Biochemist: What catches my eye on this target is a lysine in the middle of a strand, because both chains of the antibody reach it. The target is a DUF7489 domain-containing protein from Actinomycetes, and the binder is an Fv, VH plus VL. Here are the sequences.
Target: MHEDEEWEGVVAGKSRNMPDGSNLYHYLKVTFTDGKTKKIRVDGSLWNAVSPGDEIVKRAGSDPAKK
Starting design: VH: QVQLPESGPRLVKPSETLSLTCSVSGESINSGNYYWTWIRQHPGKGLEWIGNINSSGNTEYSPSLKTRLTISIDTSKNQFYLRLNSATAADTAVYYCAREKDVPYSPWMFQEAMDVWGQGTTVTVSS VL: DIVMTQSPLSLPVTPGEPASISCRSSQSLSSFYGYYDLDWYLQKPGQSPQLLIYLSSKRASGVPDRFSGSGSGTYFTLKISRVEAEDVGVYYCMQNDYIPQTFGQGTKVEIK

This is the structural model for those sequences.
């Protein structure tokens, strides 16, 4: 995870894939507070804990978390 | 190789619903981390993004069309659909489906780009 | 909606010479890691659009290295270092930073 990166936003969607055929990768589509959207790869524990409409936050030096 | 043929009626009467199907071939619609997208190209004008859907049913809609627009997906048929209610002459266009593929900023942050497009199908809204 | 304005709208070119197309956004596009959500598409005659450049400067798979993208903020450029006959068509920029994603009006490139 990029250590100096900070953002917060709302989950717009969820997805998963196995790009290497072995490891399951988890993604959240996030609408940031300025209205821009990005897809963020997250750990499975956060992915399982959130649904569209939930708020998430990324602090410097920490993984993204449910707000 | 992935192909995205569009199908549906080529002529739609005003006030009726414009309905199109995109049939995904060459891969499963729920494999990968894709959004499946509708775009249209108006006569003598440029391209307009309509909206998209992922295999879990999460959608994004153009705000100008949102009140008339439904995009849906049927993973068992490997298809996704466009419904645009209350059609007018302004909806006359070539309609494309496309695949939005993840493009990385980093291992953890991505945007999407439309890397595969269908051939397009012309829909005319006329009485 | 973000308005994307392309210049020129028509670009006659001589094969072997460079070409440049500009694209200006009505609002500043954000940057992450030096990349902007600004894509370029080419629609060759009789074909559907195809992706050329994504994230302002990355070439899509199979795109020759004579194509390059650059820019920041509100002003972006697609350059073709040496135009070939197969490069004719309409070029569109597109921002994917805000919903709805919006396209420029297109630049028609043709051999003179």
């Amino acid at each position: 995870m990029h250590e100096d990166e900070e953002w917060e936003g709302v989950v717009a969607g969820k997805s998963r894939n196995m790009p290497d055929g072995s490891n399951l990768y988890h993604y959240l589509k996030v609408t940031f507070t300025d209205g821009k959207t990005k897809k963020i790869r997250v750990d499975g524990s956060l992915w399982n804990a959130v649904s569209p409409g939930d708020e998430i936050v990324k602090r410097a030096g920490s993984d993204p978390a449910k707000k | 190789q992935v192909q995205l043929p569009e199908s549906g009626p080529r002529l739609v009467k005003p006030s009726e619903t414009l309905s199109l199907t995109c049939s995904v071939s060459g891969e499963s619609i729920n494999s990968g981390n894709y959004y499946w997208t509708w775009i249209r190209q108006h006569p003598g004008k440029g391209l307009e993004w309509i909206g998209n859907i992922n295999s879990s049913g999460n959608t994004e809609y153009s705000p100008s069309l949102k009140t008339r627009l439904t995009i849906s997906i049927d993973t068992s048929k490997n298809q996704f659909y466009l419904r645009l209610n209350s059609a007018t002459a302004a909806d006359t266009a070539v309609y494309y489906c496309a695949r939005e593929k993840d493009v990385p900023y980093s291992p953890w942050m991505f945007q999407e780009a439309m890397d595969v497009w269908g051939q397009g199908t012309t829909v005319t809204v006329s009485s | 909606d973000i308005v994307m304005t392309q210049s020129p709208l028509s670009l006659p070119v001589t094969p072997g010479e460079p070409a440049s197309i500009s694209c200006r956004s009505s609002q500043s596009l954000s940057s992450f890691y030096g990349y902007y959500d600004l894509d370029w598409y080419l629609q060759k005659p009789g074909q559907s659009p195809q992706l050329l450049i994504y994230l302002s400067s990355k070439r899509a798979s199979g795109v020759p290295d004579r194509f390059s993208g650059s820019g920041s903020g509100t002003y972006f450029t697609l350059k073709i270092s040496r135009v070939e006959a197969e490069d004719v068509g309409v070029y569109y920029c597109m921002q994917n930073d805000y919903i709805p994603q919006t396209f420029g009006q297109g630049t028609k490139v043709e051999i003179k």
Biochemist: The lysine is Lys38, with Lys36, Lys39 and Arg41 close by in sequence. Each antibody chain is numbered straight along its own sequence. Structures and binding effects alike are computed here, not measured, so whether any of these designs really binds is unknown. The starting design is our first parent sequence. Trial 1 is VL S30V, in CDR-L1. What does the mutation do?

Structural biologist: Predicted affinity decreases. Ser30 of VL rests against target Lys36. Val30 does too, and its backbone adds a hydrogen bond to that lysine. The contacts therefore don't explain the drop. The parent sequence stays as it was.

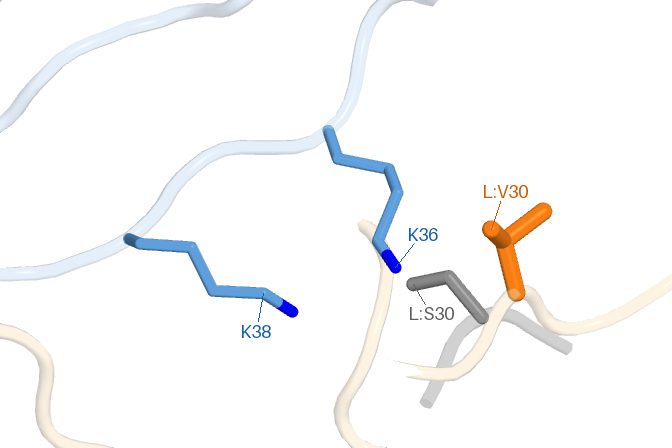
Close-up of VL S30V, old side chain gray and new one orange, with target Lys36 and Lys38 in blue. The close-ups each come from a single predicted structure, whose polar contacts are dashed; the text follows the consensus of the predictions, so the two can differ.

Biochemist: Trial 2 stays in CDR-L1 with VL Y33L. How does that fare?

Structural biologist: It is less likely to bind, by the model. Residue 33 makes only marginal contact with target Glu5, as tyrosine or as leucine. The larger change is that the whole pose shifts. VH Tyr105 leaves Lys38, VH Trp108 trades Arg41 for Lys58 and Pro64, and VH Phe110 leaves target Tyr27, while VH Asn33 gains a hydrogen bond to Tyr27. Losing the established packing may cost more than the new contacts return. The mutation is dropped.

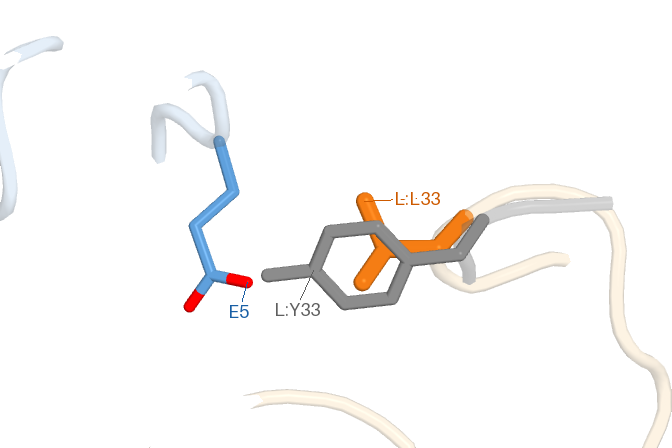
Close-up of VL Y33L, the old binder laid onto the new pose, with target Glu5.

Biochemist: Trial 3 turns to CDR-H3, with VH W108A. What happens?

Structural biologist: Predicted affinity decreases sharply. In the parent sequence, Trp108 packs against target Met1 and Arg41 and pairs backbone to backbone with Arg41. With Ala108 the model cannot settle on a placement it trusts, so there are no new contacts to read. Alanine is far smaller, and the lost bulk is a likely reason. The tryptophan stays.

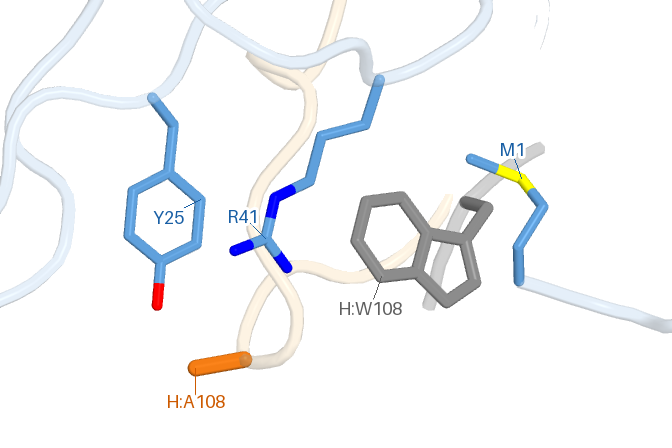
Close-up of VH W108A, the variant laid onto the parent's pose, with target Met1, Tyr25 and Arg41.

Biochemist: Trial 4 is VH N54E, in CDR-H2. Does the mutation help or hurt?

Structural biologist: It hurts badly: the variant is much less likely to bind, by the model. Asn54's side chain hydrogen-bonds to the backbone of target Lys14. Once Glu54 is there, the predicted complex is too uncertain to interpret. Glutamate is longer and charged, so it may be a poor stand-in for the neutral amide. Asn54 is kept.

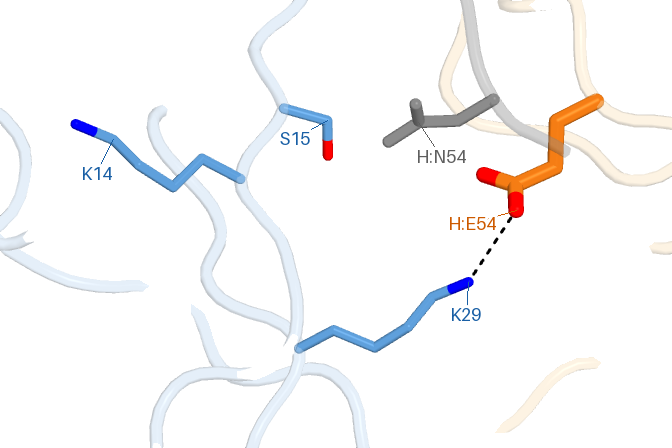
Close-up of VH N54E, with target Lys14, Ser15 and Lys29.

Biochemist: Trial 5 is VH Y35D, in CDR-H1. Where does that land?

Structural biologist: Predicted affinity increases. Tyr35 packs against target Lys29, whereas Asp35 forms a salt bridge with it. Opposite charges meeting is the probable reason. Y35D is carried forward, so the parent sequence now has Asp35.

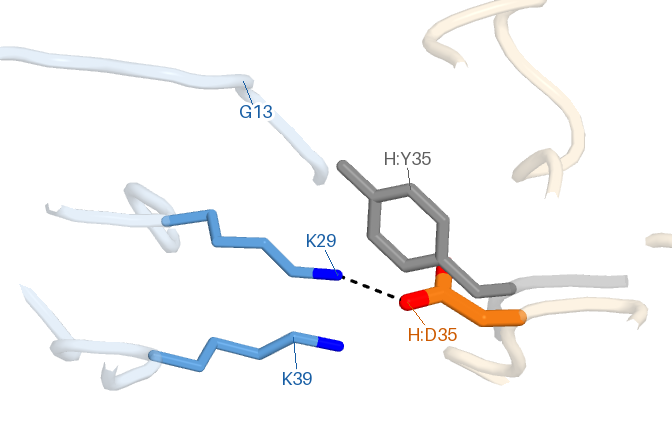
Close-up of VH Y35D, with target Gly13, Lys29 and Lys39.

Biochemist: Trial 6 joins one mutation from each chain: VH N52R in CDR-H2 and VL D97F in CDR-L3. What does N52R/D97F do?

Structural biologist: The model expects much weaker binding. Asp97 of VL packs on Lys36, forms salt bridges with Lys36 and Lys38, and pairs by backbone with Thr37. Phe97 keeps only the packing. Meanwhile Arg52 of VH brings a positive charge near Lys29, which Asn52 scarcely met, and VH Glu60 no longer packs there. Some new contacts form, including a hydrogen bond from VH Tyr105 to Lys38. Poorer charge matching fits the result, but the two mutations can't be separated. Neither is kept.

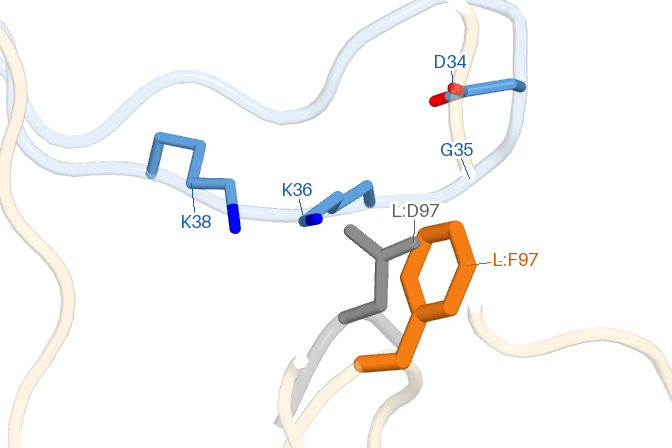
Close-up of VL D97F, with target Asp34, Gly35, Lys36 and Lys38.

Biochemist: Trial 7 pairs two CDR-H3 mutations, VH W108G/E112F. How does the pair do?

Structural biologist: Predicted affinity decreases. Gly108 keeps the backbone pairing with Arg41 but loses tryptophan's packing on Met1. Glu112 has salt bridges with Lys29 and Lys39, and Phe112 finds no lasting partner on the target. VL Phe32 also stops packing on Lys38. Lost bulk and lost negative charge could both contribute, and the trial doesn't say which matters more. The parent sequence is unchanged.

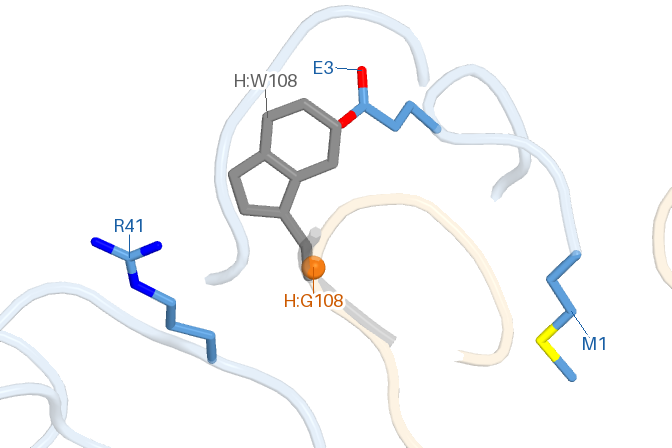
Close-up of VH W108G, with target Met1, Glu3 and Arg41.

Biochemist: Trial 8 spans both chains: VH Y105L in CDR-H3 with VL F32R in CDR-L1. What is the verdict on Y105L/F32R?

Structural biologist: This pair is more likely to bind, by the model. Leu105 packs on Lys38 just as Tyr105 does. Phe32 of VL also packs on Lys38, while Arg32 instead forms a salt bridge with target Glu5. VL Ile99 now packs on Thr37 as well. The new charge pair is a plausible source of the gain, though neither mutation is tested alone. Both join the parent sequence.

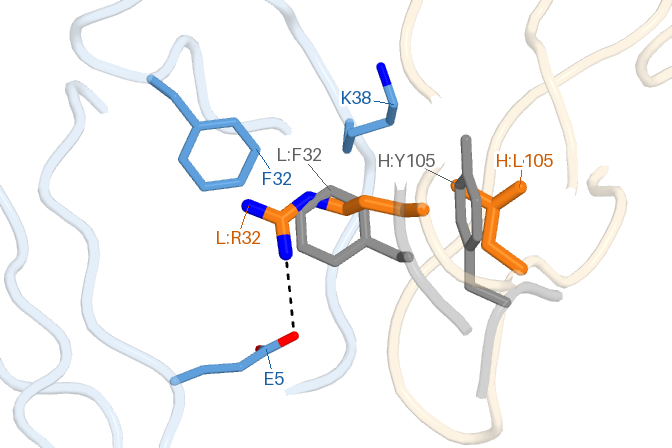
Close-up of VL F32R and VH Y105L, with target Glu5, Phe32 and Lys38.

Biochemist: Trial 9 has two CDR-L1 mutations, VL S30R/Y33K. What changes?

Structural biologist: Predicted affinity holds level. Ser30 scarcely meets Lys36, while Arg30 hydrogen-bonds to it through its backbone. Tyr33 has a hydrogen bond to Glu5, and Lys33 replaces that with packing and a salt bridge. Why these apparent gains bring no benefit isn't clear from the contacts; Arg30's positive charge near Lys36 may offset them. The parent sequence stands.

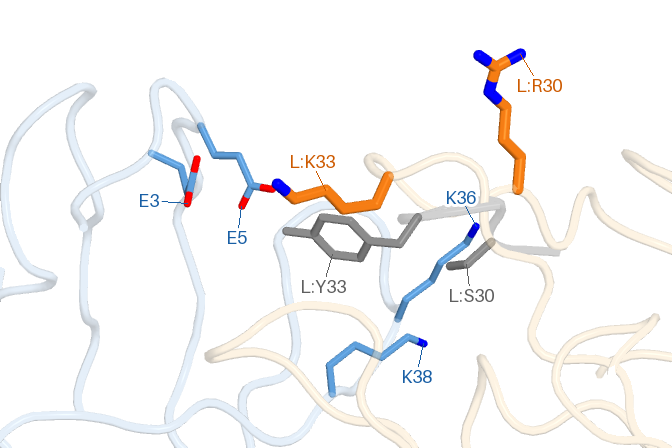
Close-up of VL Y33K and VL S30R, with target Glu3, Glu5, Lys36 and Lys38.

Biochemist: Trial 10 is VH E60Y, in CDR-H2. What does it do?

Structural biologist: Predicted affinity goes down. Glu60 packs on Lys29 and forms a salt bridge with it; Tyr60 packs on Ala12 instead. VH Asn33 picks up packing on Lys39, but VL Asp97 loses its backbone pairing with Thr37. Tyrosine has no negative charge to offer the lysine, which probably matters. Glu60 remains.

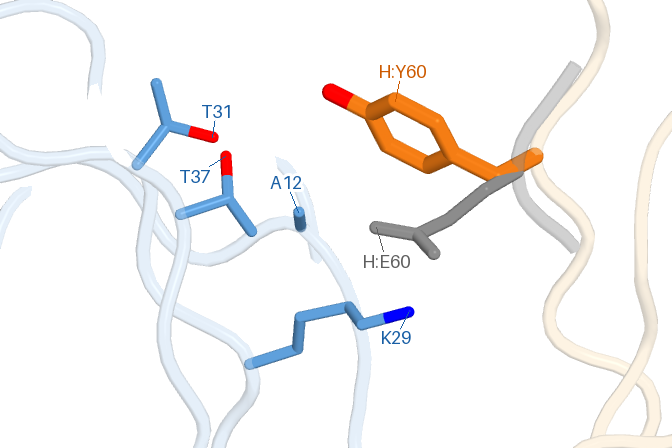
Close-up of VH E60Y, with target Ala12, Lys29, Thr31 and Thr37.

Biochemist: Trial 11 is VH S56L, also in CDR-H2. And this one?

Structural biologist: By the model, S56L is more likely to bind. Ser56 hardly meets Lys14, whereas Leu56 packs against Ser15 and Trp47 of the target. A larger, greasy side chain beside a tryptophan is a sensible explanation. Leu56 enters the parent sequence.

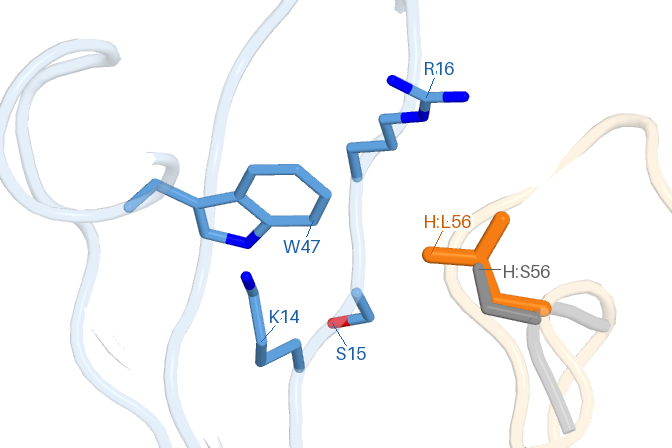
Close-up of VH S56L, with target Lys14, Ser15, Arg16 and Trp47.

Biochemist: Trial 12 puts two acids into CDR-L1, VL Y33E/Y35D. What is the effect?

Structural biologist: There is no real change in predicted affinity. Tyr33 packs on Glu5 and hydrogen-bonds to it; Glu33 has no stable contact, as expected for two like charges. Residue 35 has none before or after. VH Asn58 also loses packing on Lys14. The contacts don't show why these losses cost nothing. The pair is not carried forward.

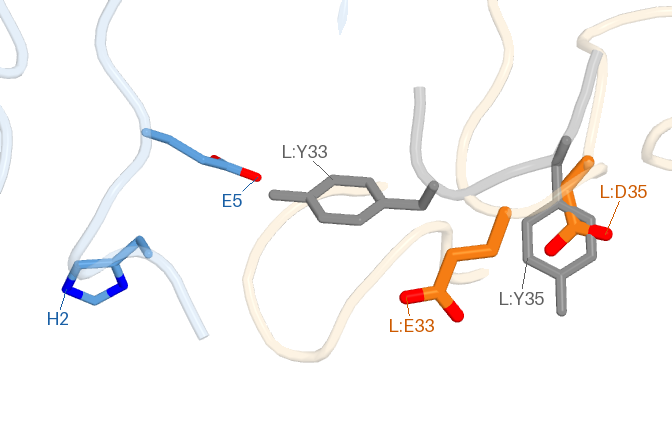
Close-up of VL Y33E and VL Y35D, with target His2 and Glu5.

Biochemist: Trial 13 is VH G32K/F110H, one mutation in CDR-H1 and one in CDR-H3. How does it come out?

Structural biologist: Much less likely to bind, by the model. Yet His110 keeps Phe110's packing on Tyr27 and Lys39 and its backbone pairing with Lys39, and residue 32 only grazes Asn17 either way. The one listed loss is VH Asp102's packing on Lys39. So large a drop isn't explained by the contacts, though another positive charge facing a lysine-rich surface may contribute. Both mutations are set aside.

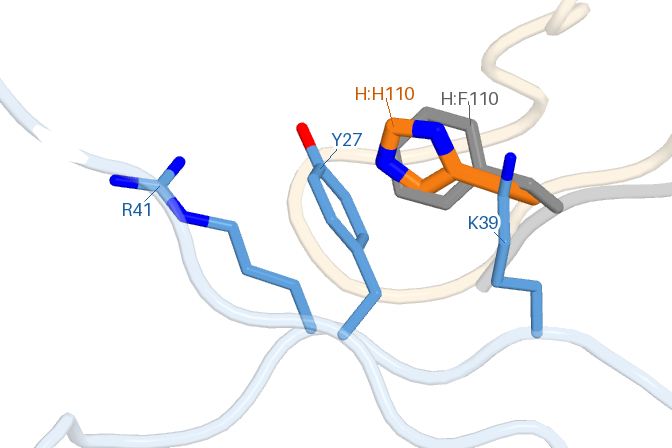
Close-up of VH F110H, with target Tyr27, Lys39 and Arg41.

Biochemist: Trial 14 is VH E60Q/W108V, in CDR-H2 and CDR-H3. What does the model say?

Structural biologist: Predicted affinity is about the same. Gln60 still packs on Lys29, with a hydrogen bond in place of the salt bridge. Val108 keeps the backbone pairing with Arg41 but gives up tryptophan's packing on Met1 and His2, and VL Ile99 leaves Thr37. Gln60's polar contact may soften the loss of charge, but the pair can't show each mutation's share. The parent sequence is retained.

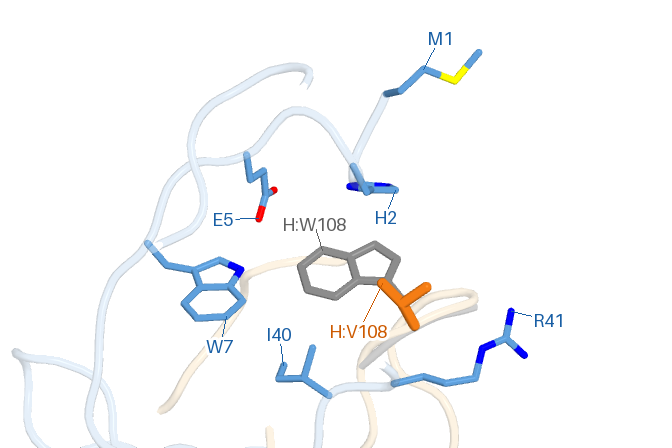
Close-up of VH W108V, with target Met1, His2, Glu5, Trp7, Ile40 and Arg41.

Biochemist: Trial 15 is VL S30A, in CDR-L1. What does this one do?

Structural biologist: Nothing much: predicted affinity is essentially level. Ser30 just grazes Lys36, and Ala30 gains a backbone hydrogen bond to it. Val30 made the same bond in trial 1 without benefit, so that bond seems to add little. Ser30 stays.

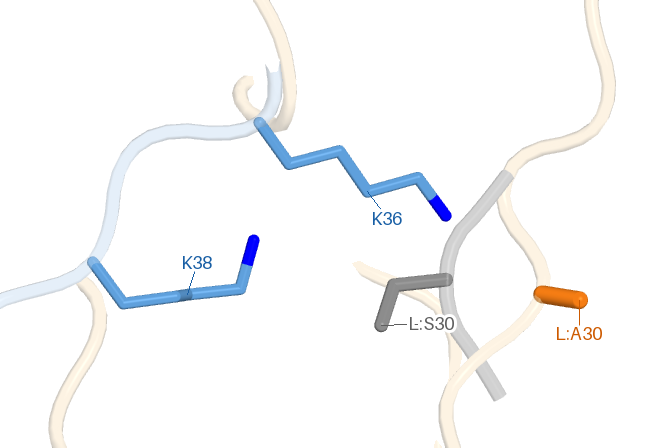
Close-up of VL S30A, with target Lys36 and Lys38.

Biochemist: Which design is the overall best, then?

Structural biologist: The parent sequence after trial 11, carrying VH Y35D/S56L/Y105L and VL F32R. Its predicted affinity is far higher than the starting design's, and the model is confident of its interface.
Final design: VH: QVQLPESGPRLVKPSETLSLTCSVSGESINSGNYDWTWIRQHPGKGLEWIGNINSLGNTEYSPSLKTRLTISIDTSKNQFYLRLNSATAADTAVYYCAREKDVPLSPWMFQEAMDVWGQGTTVTVSS VL: DIVMTQSPLSLPVTPGEPASISCRSSQSLSSRYGYYDLDWYLQKPGQSPQLLIYLSSKRASGVPDRFSGSGSGTYFTLKISRVEAEDVGVYYCMQNDYIPQTFGQGTKVEIK

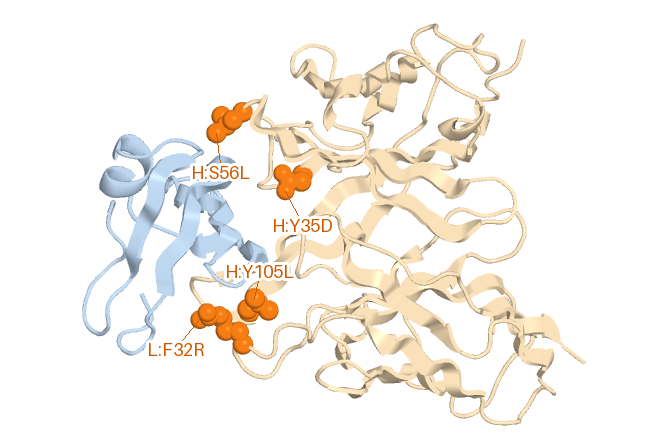
The whole final complex, target pale blue and binder pale orange, with side chains that differ from the start as orange spheres.

Biochemist: So what does this target want from a binder?

Structural biologist: Above all, the predictions favor negative charge facing its lysines. In VH, Asp35 and Glu60 serve Lys29. Asp35 improves on tyrosine, and Tyr60 is worse than Glu60, though glutamine there is tolerated alongside W108V. VH Asp102 and Glu112 and VL Asp37 and Asp97 also form salt bridges with lysines; Glu112 and Asp97 are replaced only within losing pairs, and the other two are never tested.

Elsewhere the needs differ. VH 54 favors asparagine's neutral amide over glutamate. VH 56 favors a greasy side chain against Trp47. VH 108 favors bulk: alanine alone is much worse, while valine passes in a pair. Arg32 of VL suits Glu5, though its gain comes together with Leu105. VL 30 and 33 offer no gain in any version tried.

What to avoid is added positive charge near the lysines: VH Arg52 and Lys32 both appear in pairs that fall sharply, though neither is tested alone.